Target, the SAGA complex subunit Sus1 from Schizosaccharomyces: MYDLIFSTKMTTEKIVEQLYETGDYERLANELEYKLESCGWTTQLRDYTRGIVNSDSKIDFQKLYESALQSATESIPDSVKMDLLKDIKTCVLKLANPPESANGGNKM

Starting minibinder, 88 residues: MKISKAIKKVKKVLAALKEKFKDDPELQKLIDKFEKKLIKFIKKNPGSPEAFLMLQIFKAIVEAFAGDDDDKKEELKKLLKKFLKKID

Modelled complex:
Amino acid sequence: MYDLIFSTKMTTEKIVEQLYETGDYERLANELEYKLESCGWTTQLRDYTRGIVNSDSKIDFQKLYESALQSATESIPDSVKMDLLKDIKTCVLKLANPPESANGGNKM
Amino acid sequence: MKISKAIKKVKKVLAALKEKFKDDPELQKLIDKFEKKLIKFIKKNPGSPEAFLMLQIFKAIVEAFAGDDDDKKEELKKLLKKFLKKID
């Protein structure tokens, strides 16, 4: 499905530029942040990071950052990933089918 | 200009983090250095979701070290100085 957008001469960079212009990129980033905060992901990342710091008093910051990045990525709940993917899909489909009306509520 | 909203968000989050540590000007300067580097990353990589992850990881690390005592804060500052030199 998303390949259809790319075969219409849109690149990933052009898609991202349009998401910025429509405000969808910021909305998607805010939704992700909100969902992660609401499900306790930010607290889990903080607790994981503190656990490493407390258990290894000589840890290098780069190793801590790399461990935290892996944990942050792995601990994103599947429901959050699926919700975000659904929203991204909707945004990409809107780029493929631009609105025909200025009022938005009357697209016919 | 298309990335200015992402940059505004980064500044807002890091300002809140600096407010948590308003009594530590050295840590605030290190947070400012990270902010500058993250903004450069966003400009070089528009639309990359890694900027949000980098922001949240940085925030988590600062809060993990600096939330409890002054010894942990000083260790954080040493580690942040090394880290910020490496992420050119």
């Amino acid at each position: 499905m998303y390949d259809l957008i790319f075969s219409t001469k849109m690149t990933t960079e052009k898609i991202v530029e349009q998401l910025y212009e429509t405000g969808d990129y910021e909305r998607l980033a805010n939704e992700l942040e909100y969902k992660l905060e609401s499900c306790g992901w930010t607290t889990q990342l903080r607790d994981y990071t503190r656990g490493i710091v407390n258990s290894d008093s000589k840890i290098d910051f780069q190793k801590l950052y790399e461990s935290a990045l892996q944990s942050a990525t792995e601990s994103i709940p599947d429901s959050v990933k699926m919700d975000l993917l659904k929203d991204i899909k909707t945004c990409v489909l809107k780029l493929a089918n631009p609105p025909e009306s200025a009022n938005g509520g009357n697209k016919m | 200009m298309k990335i200015s909203k992402a940059i505004k968000k980064v500044k807002k989050v890091l300002a809140a983090l600096k407010e948590k540590f308003k009594d530590d000007p050295e840590l605030q300067k290190l947070i400012d250095k990270f902010e500058k580097k993250l903004i450069k990353f966003i400009k070089k990589n528009p639309g990359s979701p890694e900027a949000f992850l980098m922001l949240q990881i940085f925030k988590a690390i600062v809060e993990a070290f600096a939330g409890d005592d002054d010894d942990k804060k000083e260790e954080l500052k040493k580690l942040l100085k090394k880290f910020l030199k490496k992420i050119d």

The site on Sus1 was largely helical. It ran from Tyr20, Tyr25 and Glu26, past the acidic Glu33 and Glu37, along a stretch bearing Trp41, Leu45, Arg46, Thr49, Arg50, Val53 and Asn54, and through a loop containing Ile59 to Phe61, Leu64, Tyr65 and Leu69. All structures and binding effects described here came from computation, not from measurement. Every mutation was made in the binder, and each variant was compared with the parent, the best design up to that point. The first parent was the starting design, which could not be placed on the target with confidence.

The K5E/K86R variant was predicted to bind about as well as the parent. It reversed a charge in helix 1 and conserved one in helix 4. Neither design had a reliable pose from which to read contacts, and the parent was retained.

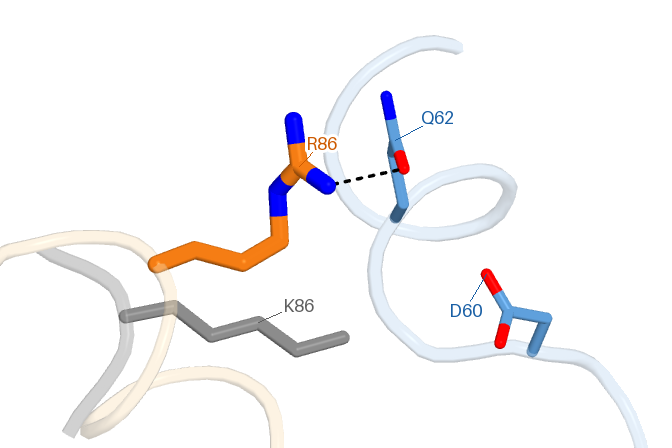
K86R near target Asp60 and Gln62, with the old side chain in gray, the new one in orange and target residues in blue. Here and below, any dashes link polar atoms that lie close in one sampled model; the discussion ignores those that don't recur across predictions.

The binder was altered by I61Y/F65R, and its predicted grip stayed much as it was. Two hydrophobic side chains in helix 3 gave way to a more polar aromatic ring and a positive charge. The binding mode remained undefined, and neither mutation was kept.

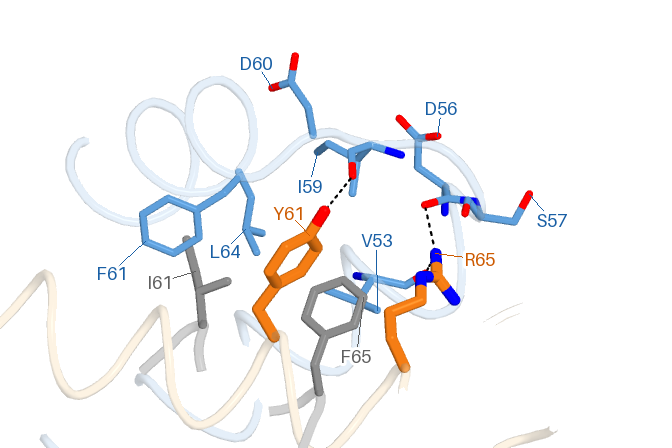
I61Y/F65R with target Val53, Asp56, Ile59, Phe61 and Leu64.

For predicted binding, Q56K/G67E was neutral. It added a positive charge to helix 3 and replaced a flexible loop glycine with an acid. The variant was as uncertainly placed as the parent and was set aside.

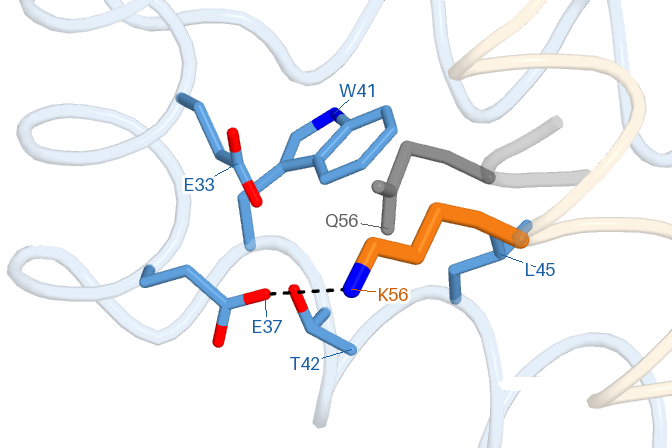
Q56K with target Glu33, Glu37, Trp41, Thr42 and Leu45.

L79F/F83R was assessed as probably making no difference to modelled binding. In helix 4, an aromatic ring was introduced at position 79 and another was traded for a charge at position 83. No dependable pose emerged, so the parent stood.

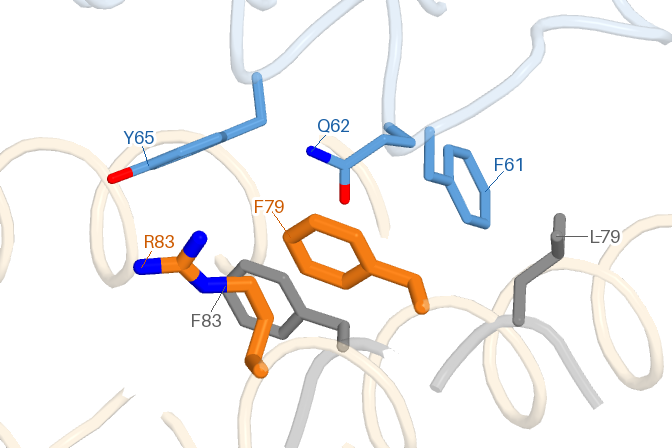
L79F/F83R with target Phe61, Gln62 and Tyr65, the old binder superimposed on the new pose.

The I57V variant was essentially indistinguishable from the parent in predicted binding. This helix 3 mutation removed one carbon while preserving β-branching. The complex was still poorly defined, and isoleucine was kept.

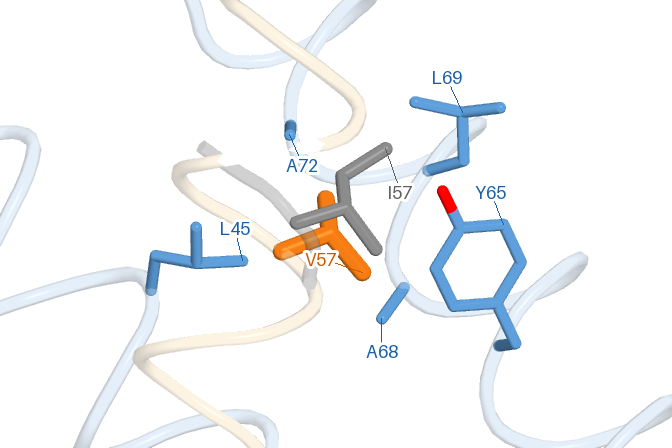
I57V with target Leu45, Tyr65, Ala68, Leu69 and Ala72.

With I57L, the binder's modelled grip loosened, and the variant was dropped. Leucine matches isoleucine in size but branches farther from the backbone. Since valine had been tolerated, β-branching may have mattered here, although there were no trustworthy contacts to support that inference.

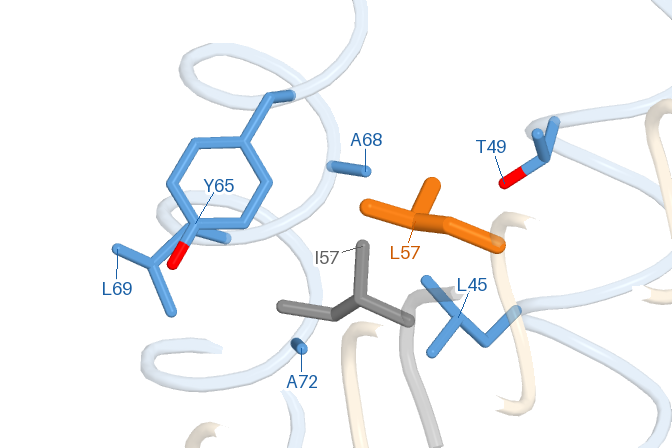
I57L with target Leu45, Thr49, Tyr65, Leu69 and Ala72.

F52L/E63Q was detrimental to predicted binding and was not carried forward. It removed an aromatic ring and a negative charge from helix 3. Neither design docked convincingly, so the decline could not be traced to a contact or to either mutation.

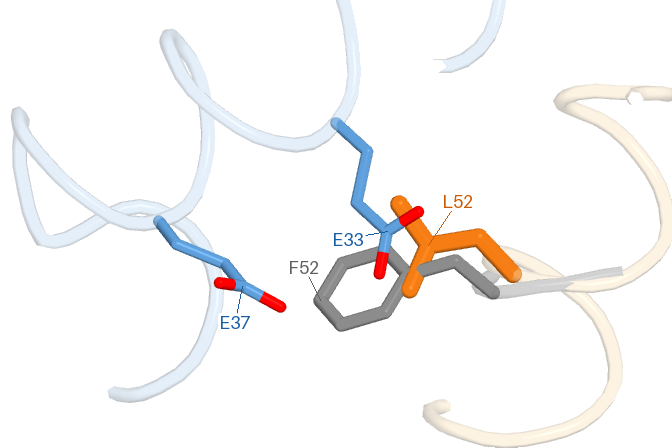
F52L with target Glu33 and Glu37, the old binder superimposed on the new pose.

L79V was predicted to give a far better binder. The complex now had a confident pose, in which Val79 of binder helix 4 lay against target Phe61. The shorter hydrophobic side chain may have let the helix settle beside that ring, a reading consistent with the lack of gain from the earlier variant carrying a bulky phenylalanine here. L79V became the parent.

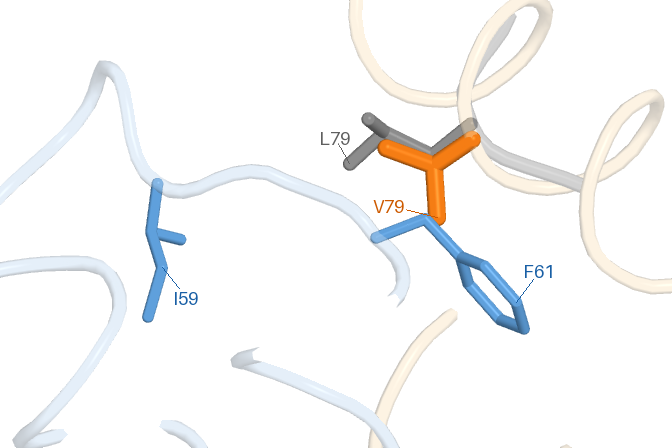
L79V with target Ile59 and Phe61.

The Q56P variant was computed to be a weaker binder than this parent and was discarded. Proline rested against target Trp41, as glutamine had, but contacts shifted elsewhere. Binder Phe52 left Trp41 for target Leu32, and binder Lys82 and Lys86 came away from target Phe61. New contacts from binder Lys5 to target Glu26, and from the binder's Gly47 backbone to target Tyr20, did not compensate. Proline lacks the amide hydrogen that a helix uses for bonding, so it plausibly distorted helix 3.

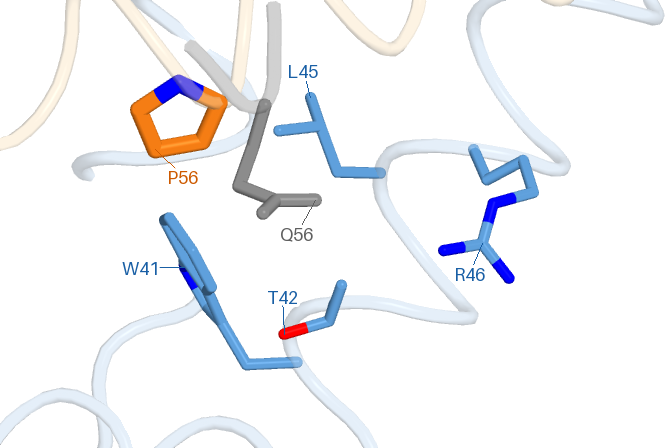
Q56P with target Trp41, Thr42, Leu45 and Arg46.

Introducing E63D/D68Q tightened the predicted grip. In binder helix 3, Asp63 preserved the glutamate's packing against target Arg46 and added a backbone hydrogen bond to target Arg50. In the following loop, Gln68 hydrogen-bonded to target Asn54, whereas the aspartate had found no lasting partner. The longer, neutral amide, which can both donate and accept hydrogen bonds, probably suited the asparagine. Binder Lys9 also gained a salt bridge to target Glu37. The two contributions could not be separated, and both mutations entered the parent.

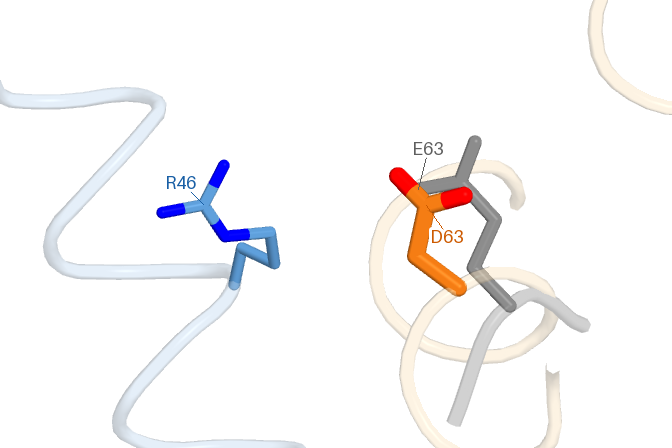
E63D with target Arg46.

For modelled binding, A64W was severely detrimental. Ala64 of binder helix 3 had nestled against target Thr49, Arg50 and Val53, with its backbone hydrogen-bonded to Arg50. With tryptophan there, the pose could no longer be assigned confidently. The helices probably approached too closely to admit an indole ring, and alanine was retained.

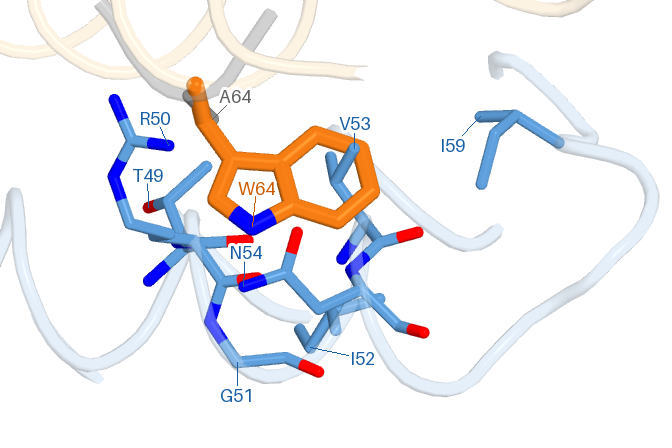
A64W with target Thr49, Arg50, Val53 and Asn54, the variant superimposed on the earlier design's pose.

A60T/A66V was rated a much poorer binder in the predictions and was rejected. Binder Ala60, in helix 3, had packed against target Leu45 and Thr49, whereas threonine touched Leu45 and Arg46. In the loop, Val66 lost the alanine's marginal contact with target Arg50. Binder Ile61 and Gln68 picked up packing on target Thr49 and Val53, respectively, but the binder's Phe52, Asp63 and Lys72 lost their respective links to Trp41, Arg50 and Val53. Added bulk may have displaced helix 3, though either mutation could have been responsible.

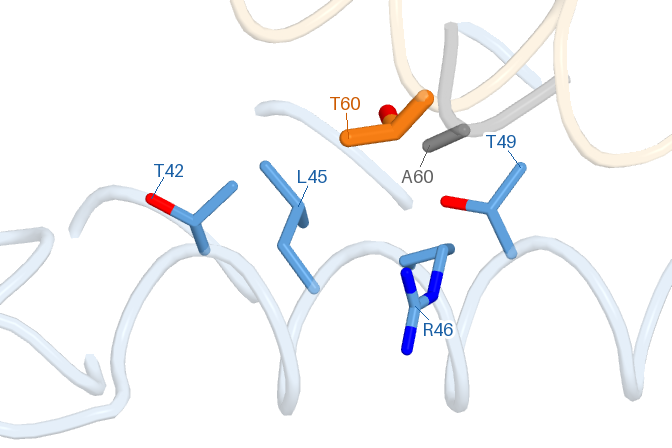
A60T with target Thr42, Leu45, Arg46 and Thr49.

The F83S variant was a far weaker predicted binder than the parent and was not kept. Phe83 of binder helix 4 had contacted target Phe61 and Tyr65, while serine reached only Phe61. Binder Lys82 also lost Phe61, Lys72 lost target Val53, and the salt bridge from Lys9 to target Glu37 disappeared. A small polar side chain apparently could not cover this aromatic patch. The earlier neutral result with Arg83 said little, since that parent had no defined interface to lose.

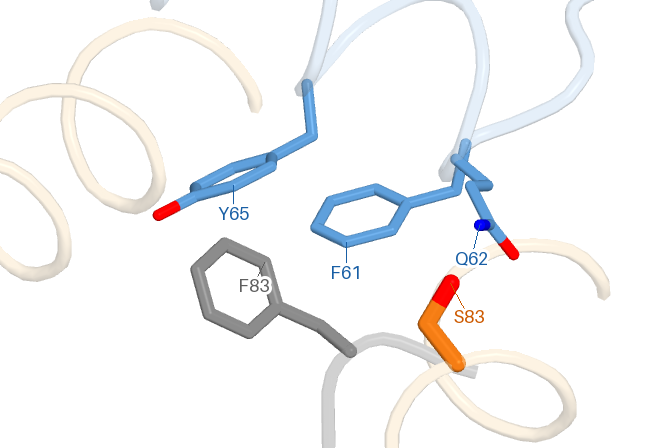
F83S with target Phe61, Gln62 and Tyr65.

The binder was next altered by D63N, which loosened its computed grip. Asparagine still packed against target Arg46, but the backbone hydrogen bond to target Arg50 was lost. Binder Lys72 left target Val53, while binder Gln68 and Ile61 gained contacts with Val53 and Thr49, respectively. Because asparagine is close to aspartate in shape, the result suggested that negative charge helped beside the target arginines, as did, more tentatively, the earlier decline in the variant containing E63Q. Asp63 stayed.

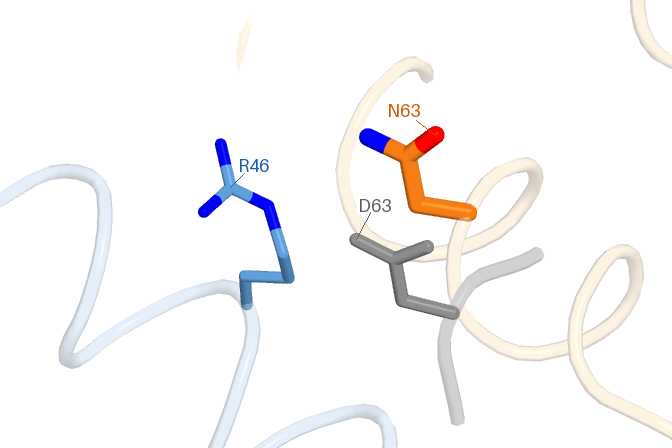
D63N with target Arg46.

K82L was strongly detrimental to predicted binding, and lysine was retained. Both side chains packed against target Phe61 from binder helix 4, so the local contact did not explain the result. Farther away, binder Asp63 exchanged its packing on target Arg46 and its backbone hydrogen bond to Arg50 for a salt bridge with Arg50, and binder Lys9 lost its salt bridge to target Glu37. These changes hinted at a shift of the whole binder.

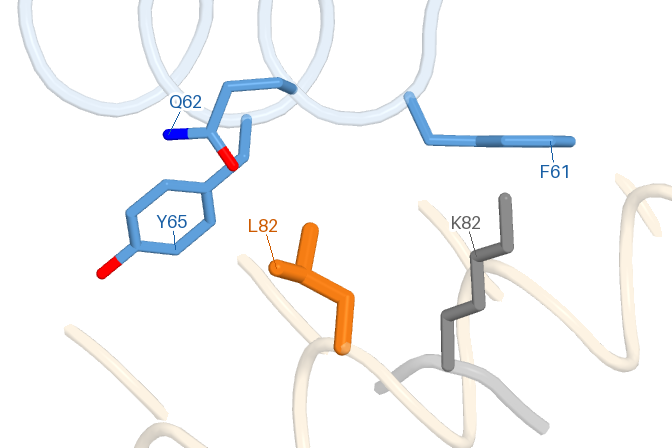
K82L with target Phe61, Gln62 and Tyr65.

The predictions marked K2R/A60N as a far worse binder, and it was abandoned. In the parent, Lys2 of helix 1 had lain against target Glu26, and Ala60 against target Leu45 and Thr49. The variant had no reliable pose. As K2R preserved charge and both variants that enlarged position 60 fared poorly, crowding by asparagine was the likelier cause, although neither variant isolated that position.

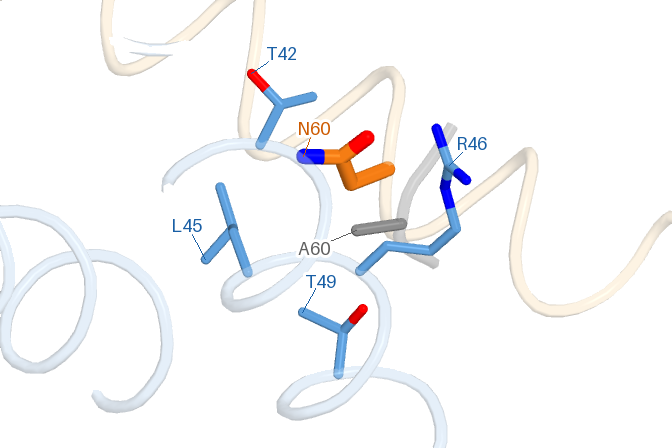
A60N with target Thr42, Leu45, Arg46 and Thr49.

The Q56K/Q68D variant was expected to bind much more weakly than the parent and was dropped. Binder Gln56 had packed against target Trp41, and binder Gln68 had hydrogen-bonded to target Asn54. Once both amides were replaced by charged groups, the binding mode became uncertain. Either mutation could have contributed, since Q56K had previously appeared harmless only in a design that already lacked a defined pose.

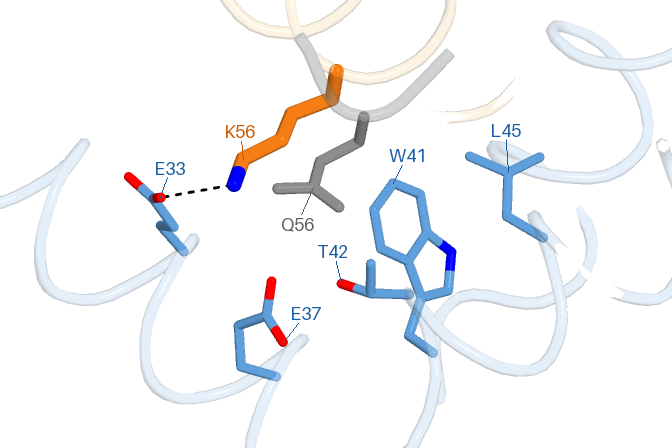
Q56K with target Glu33, Glu37, Trp41, Thr42 and Leu45.

On mutation to I3V/A64R, the modelled grip loosened sharply, and the parent was kept. Ile3 of binder helix 1 had only grazed target Glu26, whereas Ala64 had sat snugly against target Thr49, Arg50 and Val53. The variant could not be positioned with confidence. Given the result with A64W alone, bulk at position 64 was the probable cause, perhaps compounded by repulsion from Arg50, though a role for I3V was not excluded.

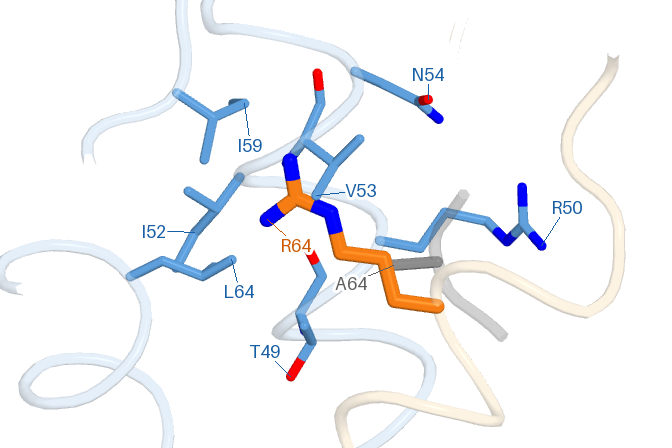
A64R with target Thr49, Arg50, Val53 and Asn54, the variant superimposed on the earlier design's pose.

For predicted binding, G47F/M54I was beneficial. Gly47, in a binder loop, had made only glancing contact with target Tyr25 and Ala29, while phenylalanine packed against target Tyr20, Tyr25 and Glu26. Position 54, in helix 3, made no persistent target contact as methionine or isoleucine, and binder Lys72 lost its packing on target Val53. The new ring beside the tyrosines offered the most direct explanation, but an effect of Ile54 within the binder remained possible. Both mutations were carried forward.

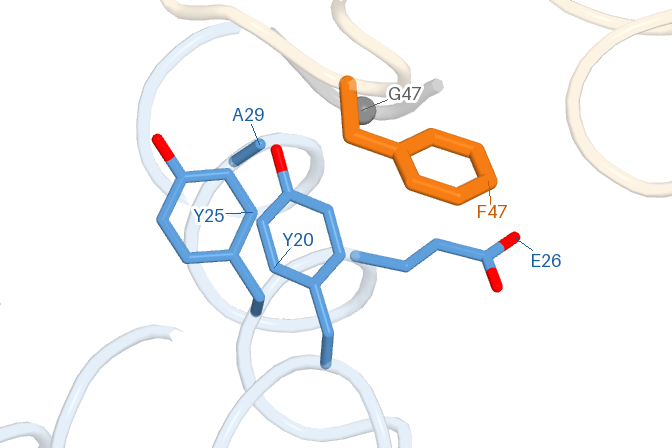
G47F with target Tyr20, Tyr25, Glu26 and Ala29.

That variant was the best design overall. It carried G47F/M54I/E63D/D68Q/L79V, had a confidently modelled interface, and was predicted to bind far better than the starting design.

Final sequence: MKISKAIKKVKKVLAALKEKFKDDPELQKLIDKFEKKLIKFIKKNPFSPEAFLILQIFKAIVDAFAGQDDDKKEELKKVLKKFLKKID

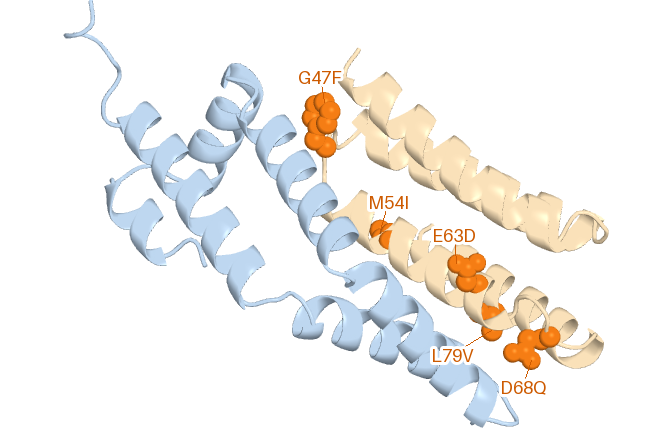
The whole final complex, with the target in pale blue, the binder in pale orange and side chains that differ from the start as orange spheres.

Overall, the predictions favored a binder whose helix 3 lay close along the target. That fit appeared to require a small side chain at binder position 64, facing target Thr49, Arg50 and Val53, and probably also at position 60, facing Leu45 and Thr49. Around these alanines, binder Phe52, Leu53 and Gln56 covered target Trp41, while the hydrophobic Ile57, Ile61 and Phe65 met target Tyr65 and Leu69, Leu64, and Val53 and Ile59, respectively.

On either flank, the models favored rings against the target's aromatic patches: binder Phe47 at Tyr20 and Tyr25, and binder Phe83 at Phe61 and Tyr65, supported by Lys82 and Lys86. Valine was preferred to leucine at binder position 79, although its direct contact with Phe61 was not evident in the final model. The favored polar groups were an aspartate at position 63 near target Arg50, a glutamine at position 68 for target Asn54, and Lys9 for target Glu33 and Glu37. Hydrogen bonds from the backbone of binder Pro46 to target Tyr20, and from binder Lys72 to the target backbone at Val53 and Asp56, completed the interface.

The predictions argued against bulk at binder positions 64 and probably 60, proline at position 56, loss of the charge at position 63, a small polar residue at position 83, and leucine in place of Lys82.